# Fitting a minibinder to the strands of a DUF5004 protein

A surface built from β-strands poses a mixed chemical problem. Aromatic rings need nonpolar cover, while neighbouring charges and backbone groups need partners to replace the water they lose. Our target, a DUF5004 domain-containing protein from Cytophagales, presents all of these to a 76-residue minibinder.

Every structure and outcome here is a computational prediction, untested by experiment.

Target sequence: MKNLIRRGPLGFLMFFCLVFGSCTEEEIIVRQQPQSNSPIVGEWTVTSITQEEVQTTYEDDVLVYENIITGYAYDLDYNMKFNSDATLEYWGVYSYSTTFSWGTYTNENIEFDQVGKWLHEGDRLAISDPEVVGVYQIDKITETELEIRLEQVKKGSSDGRVSEVHSIHEMKLIKK

Starting binder: MKKIFFFFHILGGDYLQSPNGKPVRISFSNYIKLLSAMAGGDIEKAVEVQIKVLREKFPPEEAEELARRLREEAEE

Folding the sequences together gives this model.
Amino acid sequence: MKNLIRRGPLGFLMFFCLVFGSCTEEEIIVRQQPQSNSPIVGEWTVTSITQEEVQTTYEDDVLVYENIITGYAYDLDYNMKFNSDATLEYWGVYSYSTTFSWGTYTNENIEFDQVGKWLHEGDRLAISDPEVVGVYQIDKITETELEIRLEQVKKGSSDGRVSEVHSIHEMKLIKK
Amino acid sequence: MKKIFFFFHILGGDYLQSPNGKPVRISFSNYIKLLSAMAGGDIEKAVEVQIKVLREKFPPEEAEELARRLREEAEE
């Protein structure tokens, strides 16, 4: 049964991305501007990364495919440095466990070293690198804690089928 | 089934696991093609989409080696 398919915050994400119709598959450019007053400035360690995603595909309005994906990172050595000049450095190593409808898989010791940009405005944190842009809702921010959540509903068509992807990605960080 | 993995979305990006264990970013357009192929039971098309992504993200020699490994796994 497909009762786990969510309809939740589509309007929330659509308001941000789809108001102007320019947020199709093009990347949103994060403006490089000084961020000297943001409490996010500094170096953080990521302590939690989780995801949940529901994939559905319809053919002639009949559900023909559904996949529910959950995932989490573990053995995290994941660093993010948010600089006052709006640059972002993130690097480290982590392992990841992903559970699909048909099984659970792990990928261990994923190493990475990336640079990007960030913009903090109000209760939102935009983060980009050359390949990825995400606009996160800030759920918690203190001197030492940052919790951010990205919820997206994306839809597309191919070969006479319509697919919808509803994802939630959450990160928790502590300041060092 | 084992040939199509989605794991961890970094900063809002969608990723596939490549045969070398490194996550590789997939565009949403290709992601939809992959989901549609899976929904239709078209394993050959699903593999083709993944190989296209590998060719876009890795140097040609490496991409072709990864494509060969992916095809082997798809054939069992």
């Amino acid at each position: 049964m497909k009762n786990l398919i969510r309809r939740g915050p589509l309007g929330f994400l659509m308001f941000f991305c789809l108001v102007f119709g320019s947020c199709t598959e093009e990347e949103i450019i994060v403006r490089q501007q000084p961020q000297s007053n943001s409490p996010i400035v500094g170096e953080w360690t990521v302590t939690s990364i989780t995801q949940e995603e529901v994939q559905t595909t319809y053919e002639d309005d009949v559900l023909v495919y559904e996949n529910i994906i959950t995932g989490y990172a573990y053995d995290l050595d994941y660093n993010m440095k948010f600089n006052s000049d709006a640059t972002l450095e993130y690097w480290g190593v982590y392992s990841y466990s992903t559970t699909f409808s048909w099984g659970t898989y792990t990928n261990e010791n994923i190493e990475f070293d990336q640079v990007g940009k960030w913009l903090h405005e109000g209760d939102r944190l935009a983060i980009s690198d050359p390949e990825v842009v995400g606009v996160y809702q800030i759920d918690k921010i203190t001197e030492t804690e940052l919790e951010i959540r990205l919820e997206q509903v994306k839809k597309g068509s191919s070969d006479g089928r319509v697919s919808e992807v509803h994802s939630i990605h959450e990160m928790k960080l502590i300041k060092k | 089934m084992k040939k199509i993995f989605f794991f961890f979305h970094i900063l809002g990006g969608d990723y596939l696991q490549s045969p070398n264990g490194k996550p590789v970013r997939i565009s949403f357009s290709n992601y939809i093609k992959l989901l549609s192929a899976m929904a239709g039971g078209d394993i050959e098309k699903a593999v083709e989409v993944q190989i296209k992504v590998l060719r876009e993200k890795f140097p040609p020699e490496e991409a072709e080696e990864l494509a060969r490994r992916l095809r082997e796994e798809a054939e069992e």

Changes are always made to the binder, and the residues they contact belong to the target. The starting design is our first lead.

## 1. F6N and F8Y

In the binder's first strand, F6 rests on target I69 and F100, while F8 touches H169 and makes a backbone hydrogen bond to Q51. When F6N and F8Y are introduced, predicted binding holds steady.

N6 now lies against Y105 and Y8 against Y96. New contacts seem to offset the lost ones, and the starting design remains the lead.

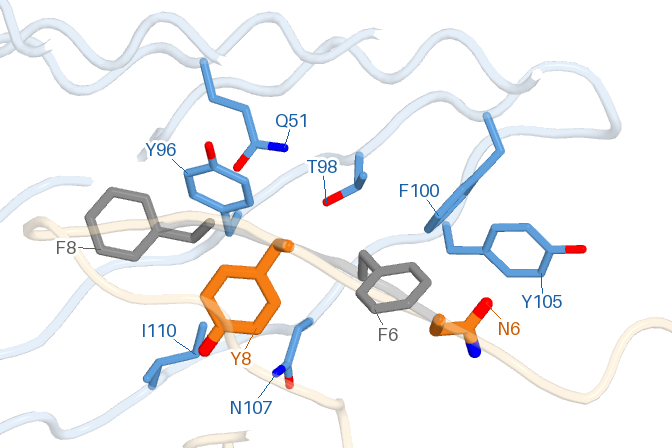
F8Y and F6N near target Y96, F100 and Y105, with old side chains gray, new ones orange and target residues blue. In every panel, a dashed line is a polar contact in that particular model; the text counts only contacts that most of the models share.

## 2. G13W, G21S and A39I

Binder G13 grazes target V132, G21 hydrogen-bonds through its backbone to N107, and A39, in the first helix, sits against T57 and Y65. Against the current lead, this variant loses heavily on predicted affinity.

No reliable pose emerges. All three changes add bulk, so crowding is plausible, but none can be singled out.

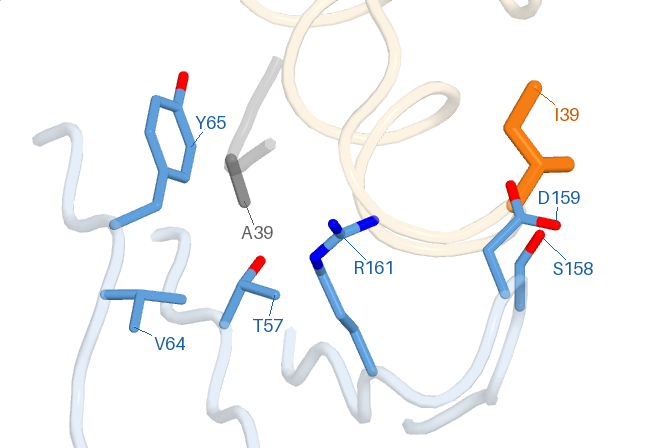
A39I overlaid on the lead's pose, near target T57 and Y65.

## 3. G13R and L35I

G13, in the binder's second strand, only brushes target V132, and helix residue L35 contacts Q55 and S163. Predicted affinity with G13R and L35I is improved.

R13 forms a salt bridge with D129 and a hydrogen bond to the V132 backbone. I35 keeps Q55 and exchanges S163 for Y65. Pairing an acid and covering a ring could both help, despite a lost salt bridge between binder D14 and target K154. Both changes carry forward.

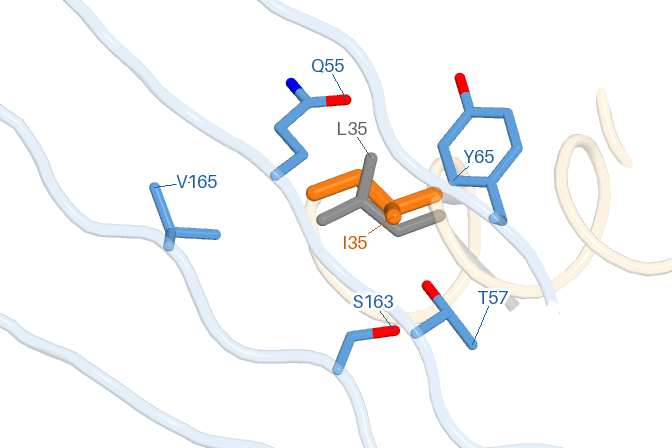
L35I among target Q55, Y65 and S163.

## 4. G12D, F28Y and I35M

Binder loop residue G12 lies lightly against target Y136, L150, Q152 and H169. On the helix, F28 covers K154, K155 and V165, and I35 meets Q55 and Y65. When these changes are applied, binding should weaken sharply.

Y28 gains backbone hydrogen bonds to K154 and K155, but the pose shifts, M35 leaves Y65, and binder L11 loses target Y90. D12 finds no charged partner, one possible cost among several.

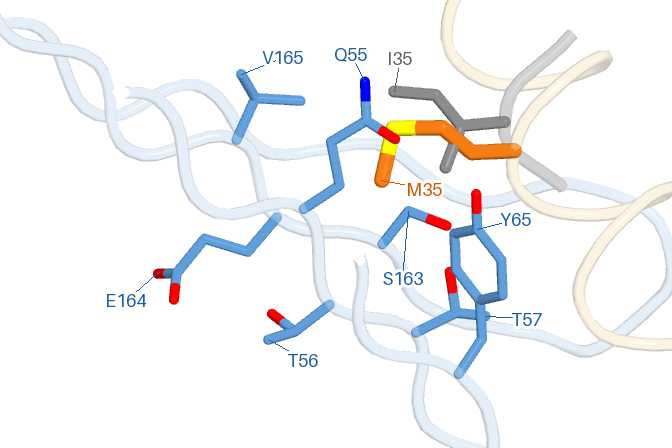
I35M with target Q55, Y65, S163 and V165.

## 5. P23L, N30D and Y31R

Binder P23 and N30 have no consistent contacts in the current lead, while Y31 hydrogen-bonds to target E53 and Q55 and touches V165. When the three changes are modelled, the complex is about as stable as before.

L23 reaches N107 and I110, D30 stays unengaged, and R31 forms a salt bridge with E53. These gains may simply balance the tyrosine's lost contacts, and the lead stands.

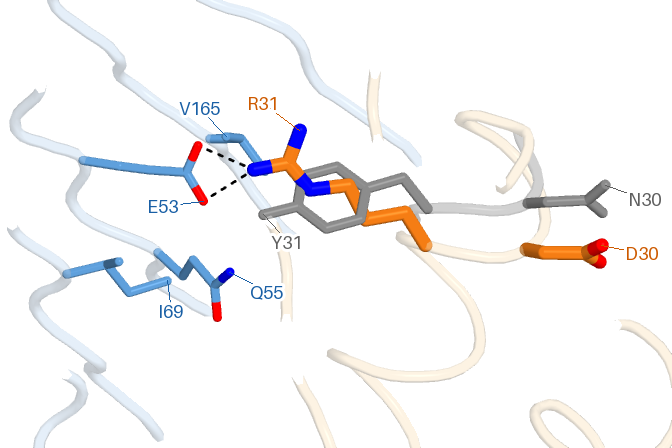
Y31R and N30D, shown with target E53, Q55 and V165.

## 6. G12S, R13M and G40W

Binder G12 skims the patch around target H169, R13 pairs with D129, and G40 barely reaches R161. With these changes in the lead, predicted binding declines steeply.

The pose moves. S12 touches H169, W40 finds no stable partner, and M13 stays near D129 without a charge to pair with it. Both replacements of G12 accompany large losses, hinting that this loop needs glycine's small size or flexibility.

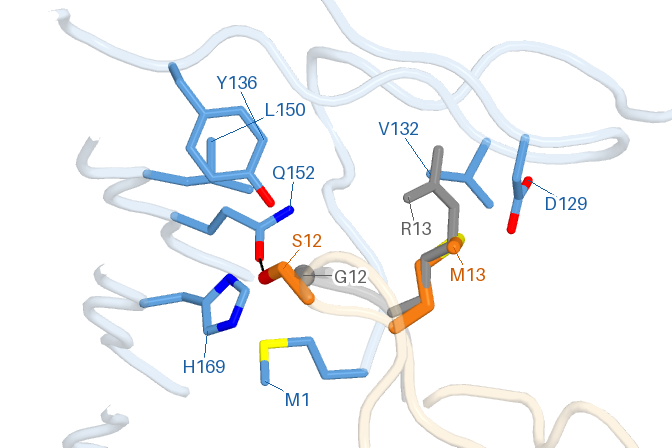
R13M and G12S near target D129, V132 and H169.

## 7. F6V, F7T and P23L

In the current lead, F6 touches target Y105, F7 touches F100, and third-strand P23 has no lasting contact. This variant wins on predicted affinity.

V6 meets both F100 and Y105, T7 makes only glancing contacts, and L23 lies on N107 and I110. Binder F8 gains T106 and N107, and Q17 bonds to the T106 backbone. Valine and threonine favor strands and may help this one settle, though no change is isolated. All three are kept.

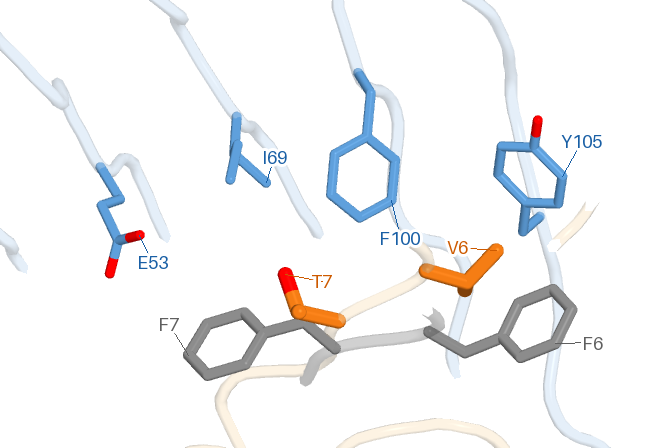
F7T and F6V beside target I69, F100 and Y105.

## 8. F8S and G40K

Binder F8 now spans target Y96, T98, T106 and N107, while G40 grazes R161. Predicted affinity with F8S and G40K is essentially unaltered.

S8 makes backbone hydrogen bonds to Q51 and Y96, perhaps compensating for the missing ring. K40 approaches the like-charged R161, and binder R13 gains a salt bridge with target E131. Neither change is kept.

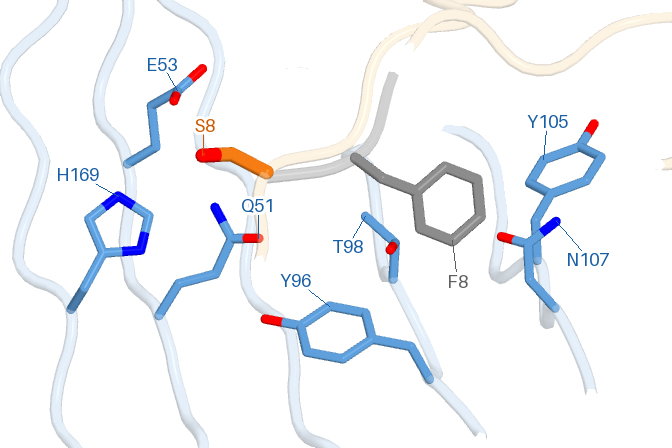
F8S near target Q51, Y96 and T98.

## 9. Q17K and A39D

Binder Q17, in the second strand, hydrogen-bonds to the target's T106 backbone, and A39 nestles against T57 and Y65. With both changes applied, binding should weaken.

K17 rests on N107 without the backbone bond. D39 hydrogen-bonds to Q55, N67 and W102, but in a shifted pose where binder F8 loses T106 and N107. A carboxylate may fit poorly where a methyl group sat.

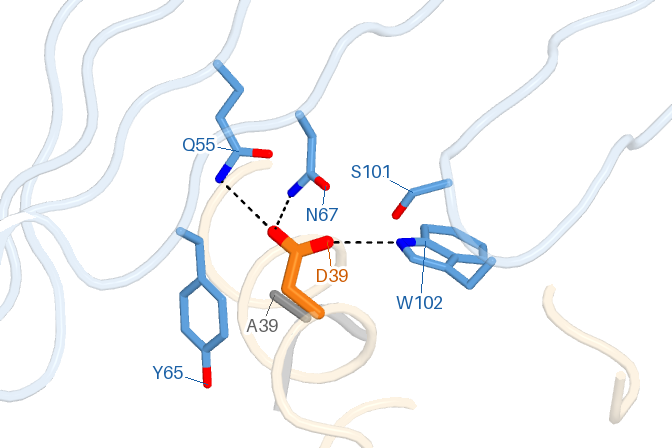
A39D near target Q55, Y65, N67 and W102, with the old binder overlaid on the new pose.

## 10. K2M and A39F

K2, near the binder's N-terminus, hardly touches target Y105, whereas A39 sits on T57 and Y65. In the model, K2M with A39F greatly destabilizes the complex.

There is no trustworthy pose to inspect. Isoleucine, aspartate and phenylalanine at 39 all appear in losing variants, suggesting limited room, although each comes with other changes.

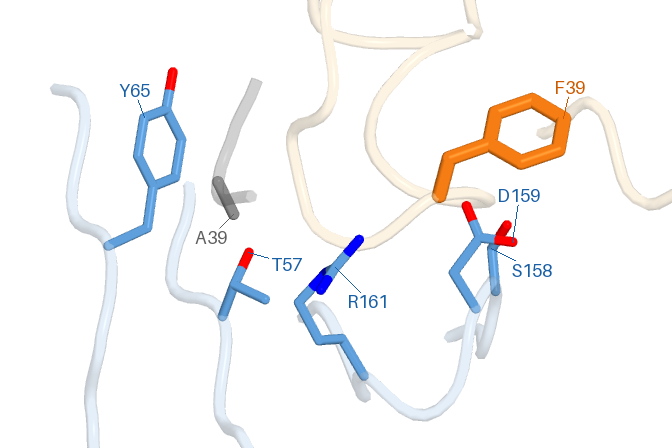
A39F overlaid on the lead's pose, beside target T57 and Y65.

## 11. V6A and S36D

Binder V6 contacts target F100 and Y105, and helix residue S36 hydrogen-bonds to R161 and the S158 backbone. When V6A and S36D enter the lead, predicted binding improves.

D36 forms a salt bridge with R161, despite the nearby negative charge of D159. A6 keeps Y105, while binder I4 and F5 pick up target W102. The charge pair, the new tryptophan contacts or both may be responsible, and both changes carry forward.

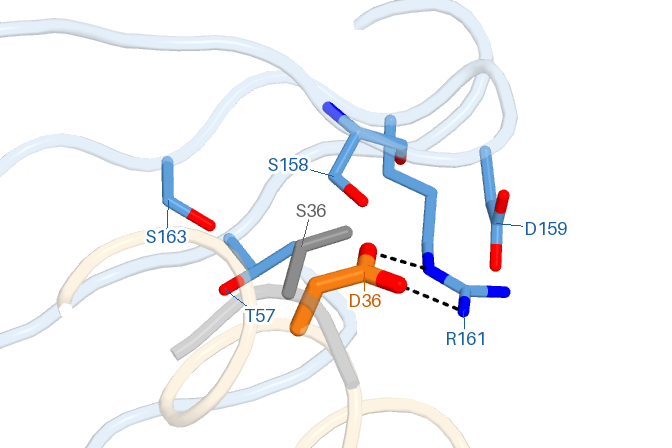
S36D beside target S158, D159 and R161.

## 12. K3W and H9L

Binder K3 leans on target Y105, and first-strand H9 both touches and hydrogen-bonds to H169. Against the current lead, this variant loses on predicted affinity.

W3 has no consistent partner, and L9 only skims Q51 and H169. The pose shifts, and binder I4 and F5 leave W102. Leucine's inability to replace the hydrogen bond may contribute.

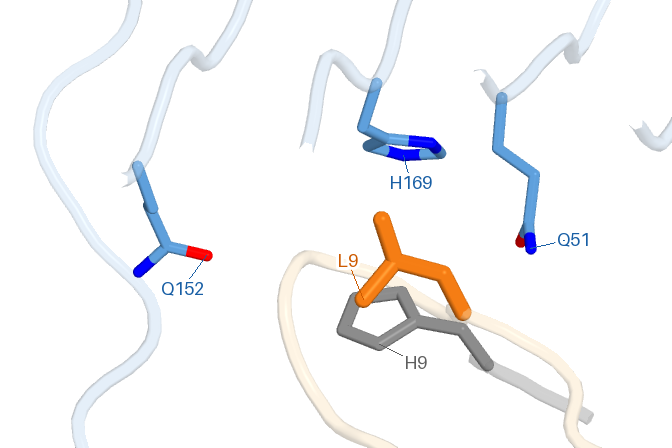
H9L with target Q51, Q152 and H169.

## 13. K2P and Q17F

Binder K2 brushes target W102 and Y105, while Q17 bonds to the T106 backbone. Predicted affinity with K2P and Q17F is compromised.

P2 barely reaches W102. F17 covers N107 and I110 but cannot make glutamine's bond, and binder F5 loses its backbone bond to W102. The added nonpolar contact apparently does not repay these losses.

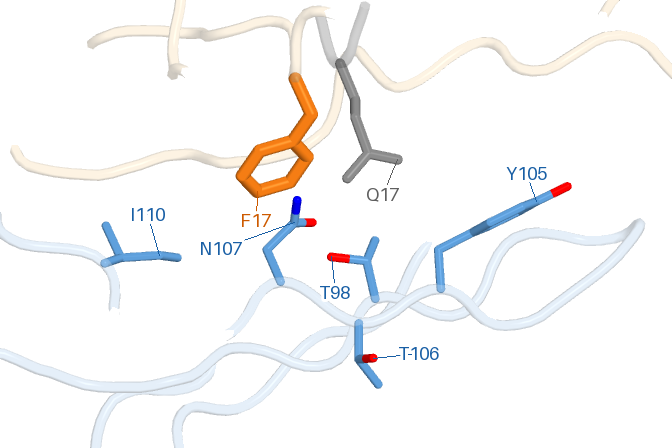
Q17F near target T106, N107 and I110.

## 14. Q17F and G40K

Binder Q17 holds the target's T106 backbone, and G40 lies just within reach of R161. With Q17F and G40K together, binding should weaken markedly.

F17 again trades its hydrogen bond for N107 and I110. K40 pairs with D159 but sits close to R161, and the binder's N-terminal segment loses contacts with W102 and Y105. G40K was part of an earlier tie, so suspicion falls on F17 or the combination. The contacts do not explain the size of the drop.

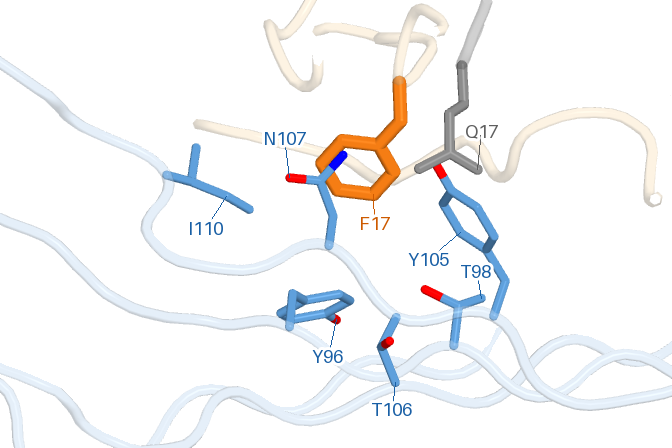
Q17F shown with target Y105, T106, N107 and I110.

## 15. A6I, H9F and R25Q

Binder A6 touches target Y105, H9 hydrogen-bonds to H169, and third-strand R25 forms a salt bridge with E131. When all three changes are modelled, the complex is destabilized.

I6 adds F100 and F9 rests on Q51 and H169, but Q25 scarcely reaches E131. The lost hydrogen bond and salt bridge probably outweigh the extra packing.

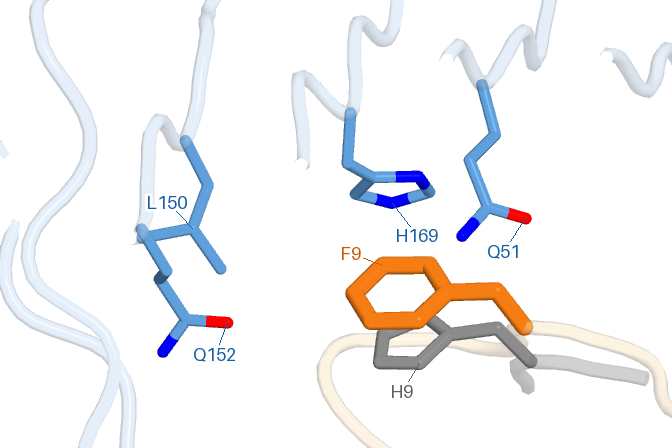
H9F near target Q51 and H169.

## What this target wants

The best design is variant 11, which carries F6A, F7T, G13R, P23L, L35I and S36D. It is predicted to bind far better than the start, with a confidently modelled interface.

Final binder: MKKIFATFHILGRDYLQSPNGKLVRISFSNYIKLIDAMAGGDIEKAVEVQIKVLREKFPPEEAEELARRLREEAEE

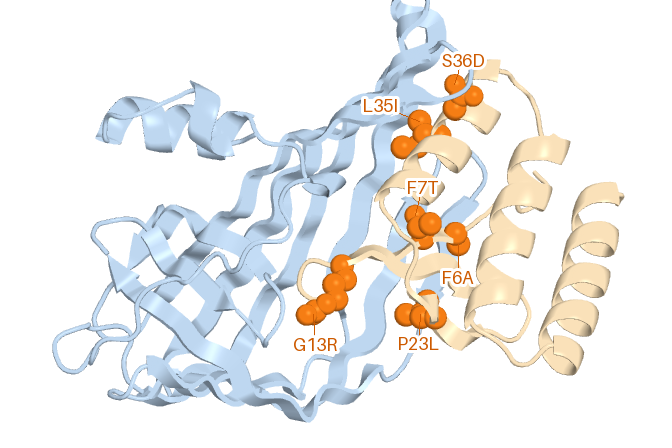
The final complex, with the target pale blue, the binder pale orange and side chains that differ from the start as orange spheres.

The predictions favor complementary charges: binder R13 and R25 by target D129 and E131, binder D36 by target R161, and binder K45 by target D159. They also favor hydrogen-bonding side chains at binder 9 and 17, facing target H169 and the T106 backbone.

Nonpolar contacts carry much of the rest. Binder I4 and F5 cover target W102, L11 meets Y90 and F112, F28 and I32 lie along the target's K154–S157 stretch, and I35, M38 and A39 gather around Y65. Binder positions 6 and 7 do not appear to need aromatic rings, and 8 and 31 tolerate alternatives.

Since changes always come in groups, each preference is an inference. The predictions argue against replacing binder G12, enlarging or charging A39, and trading the polar contacts at 9, 13 and 17 for nonpolar ones.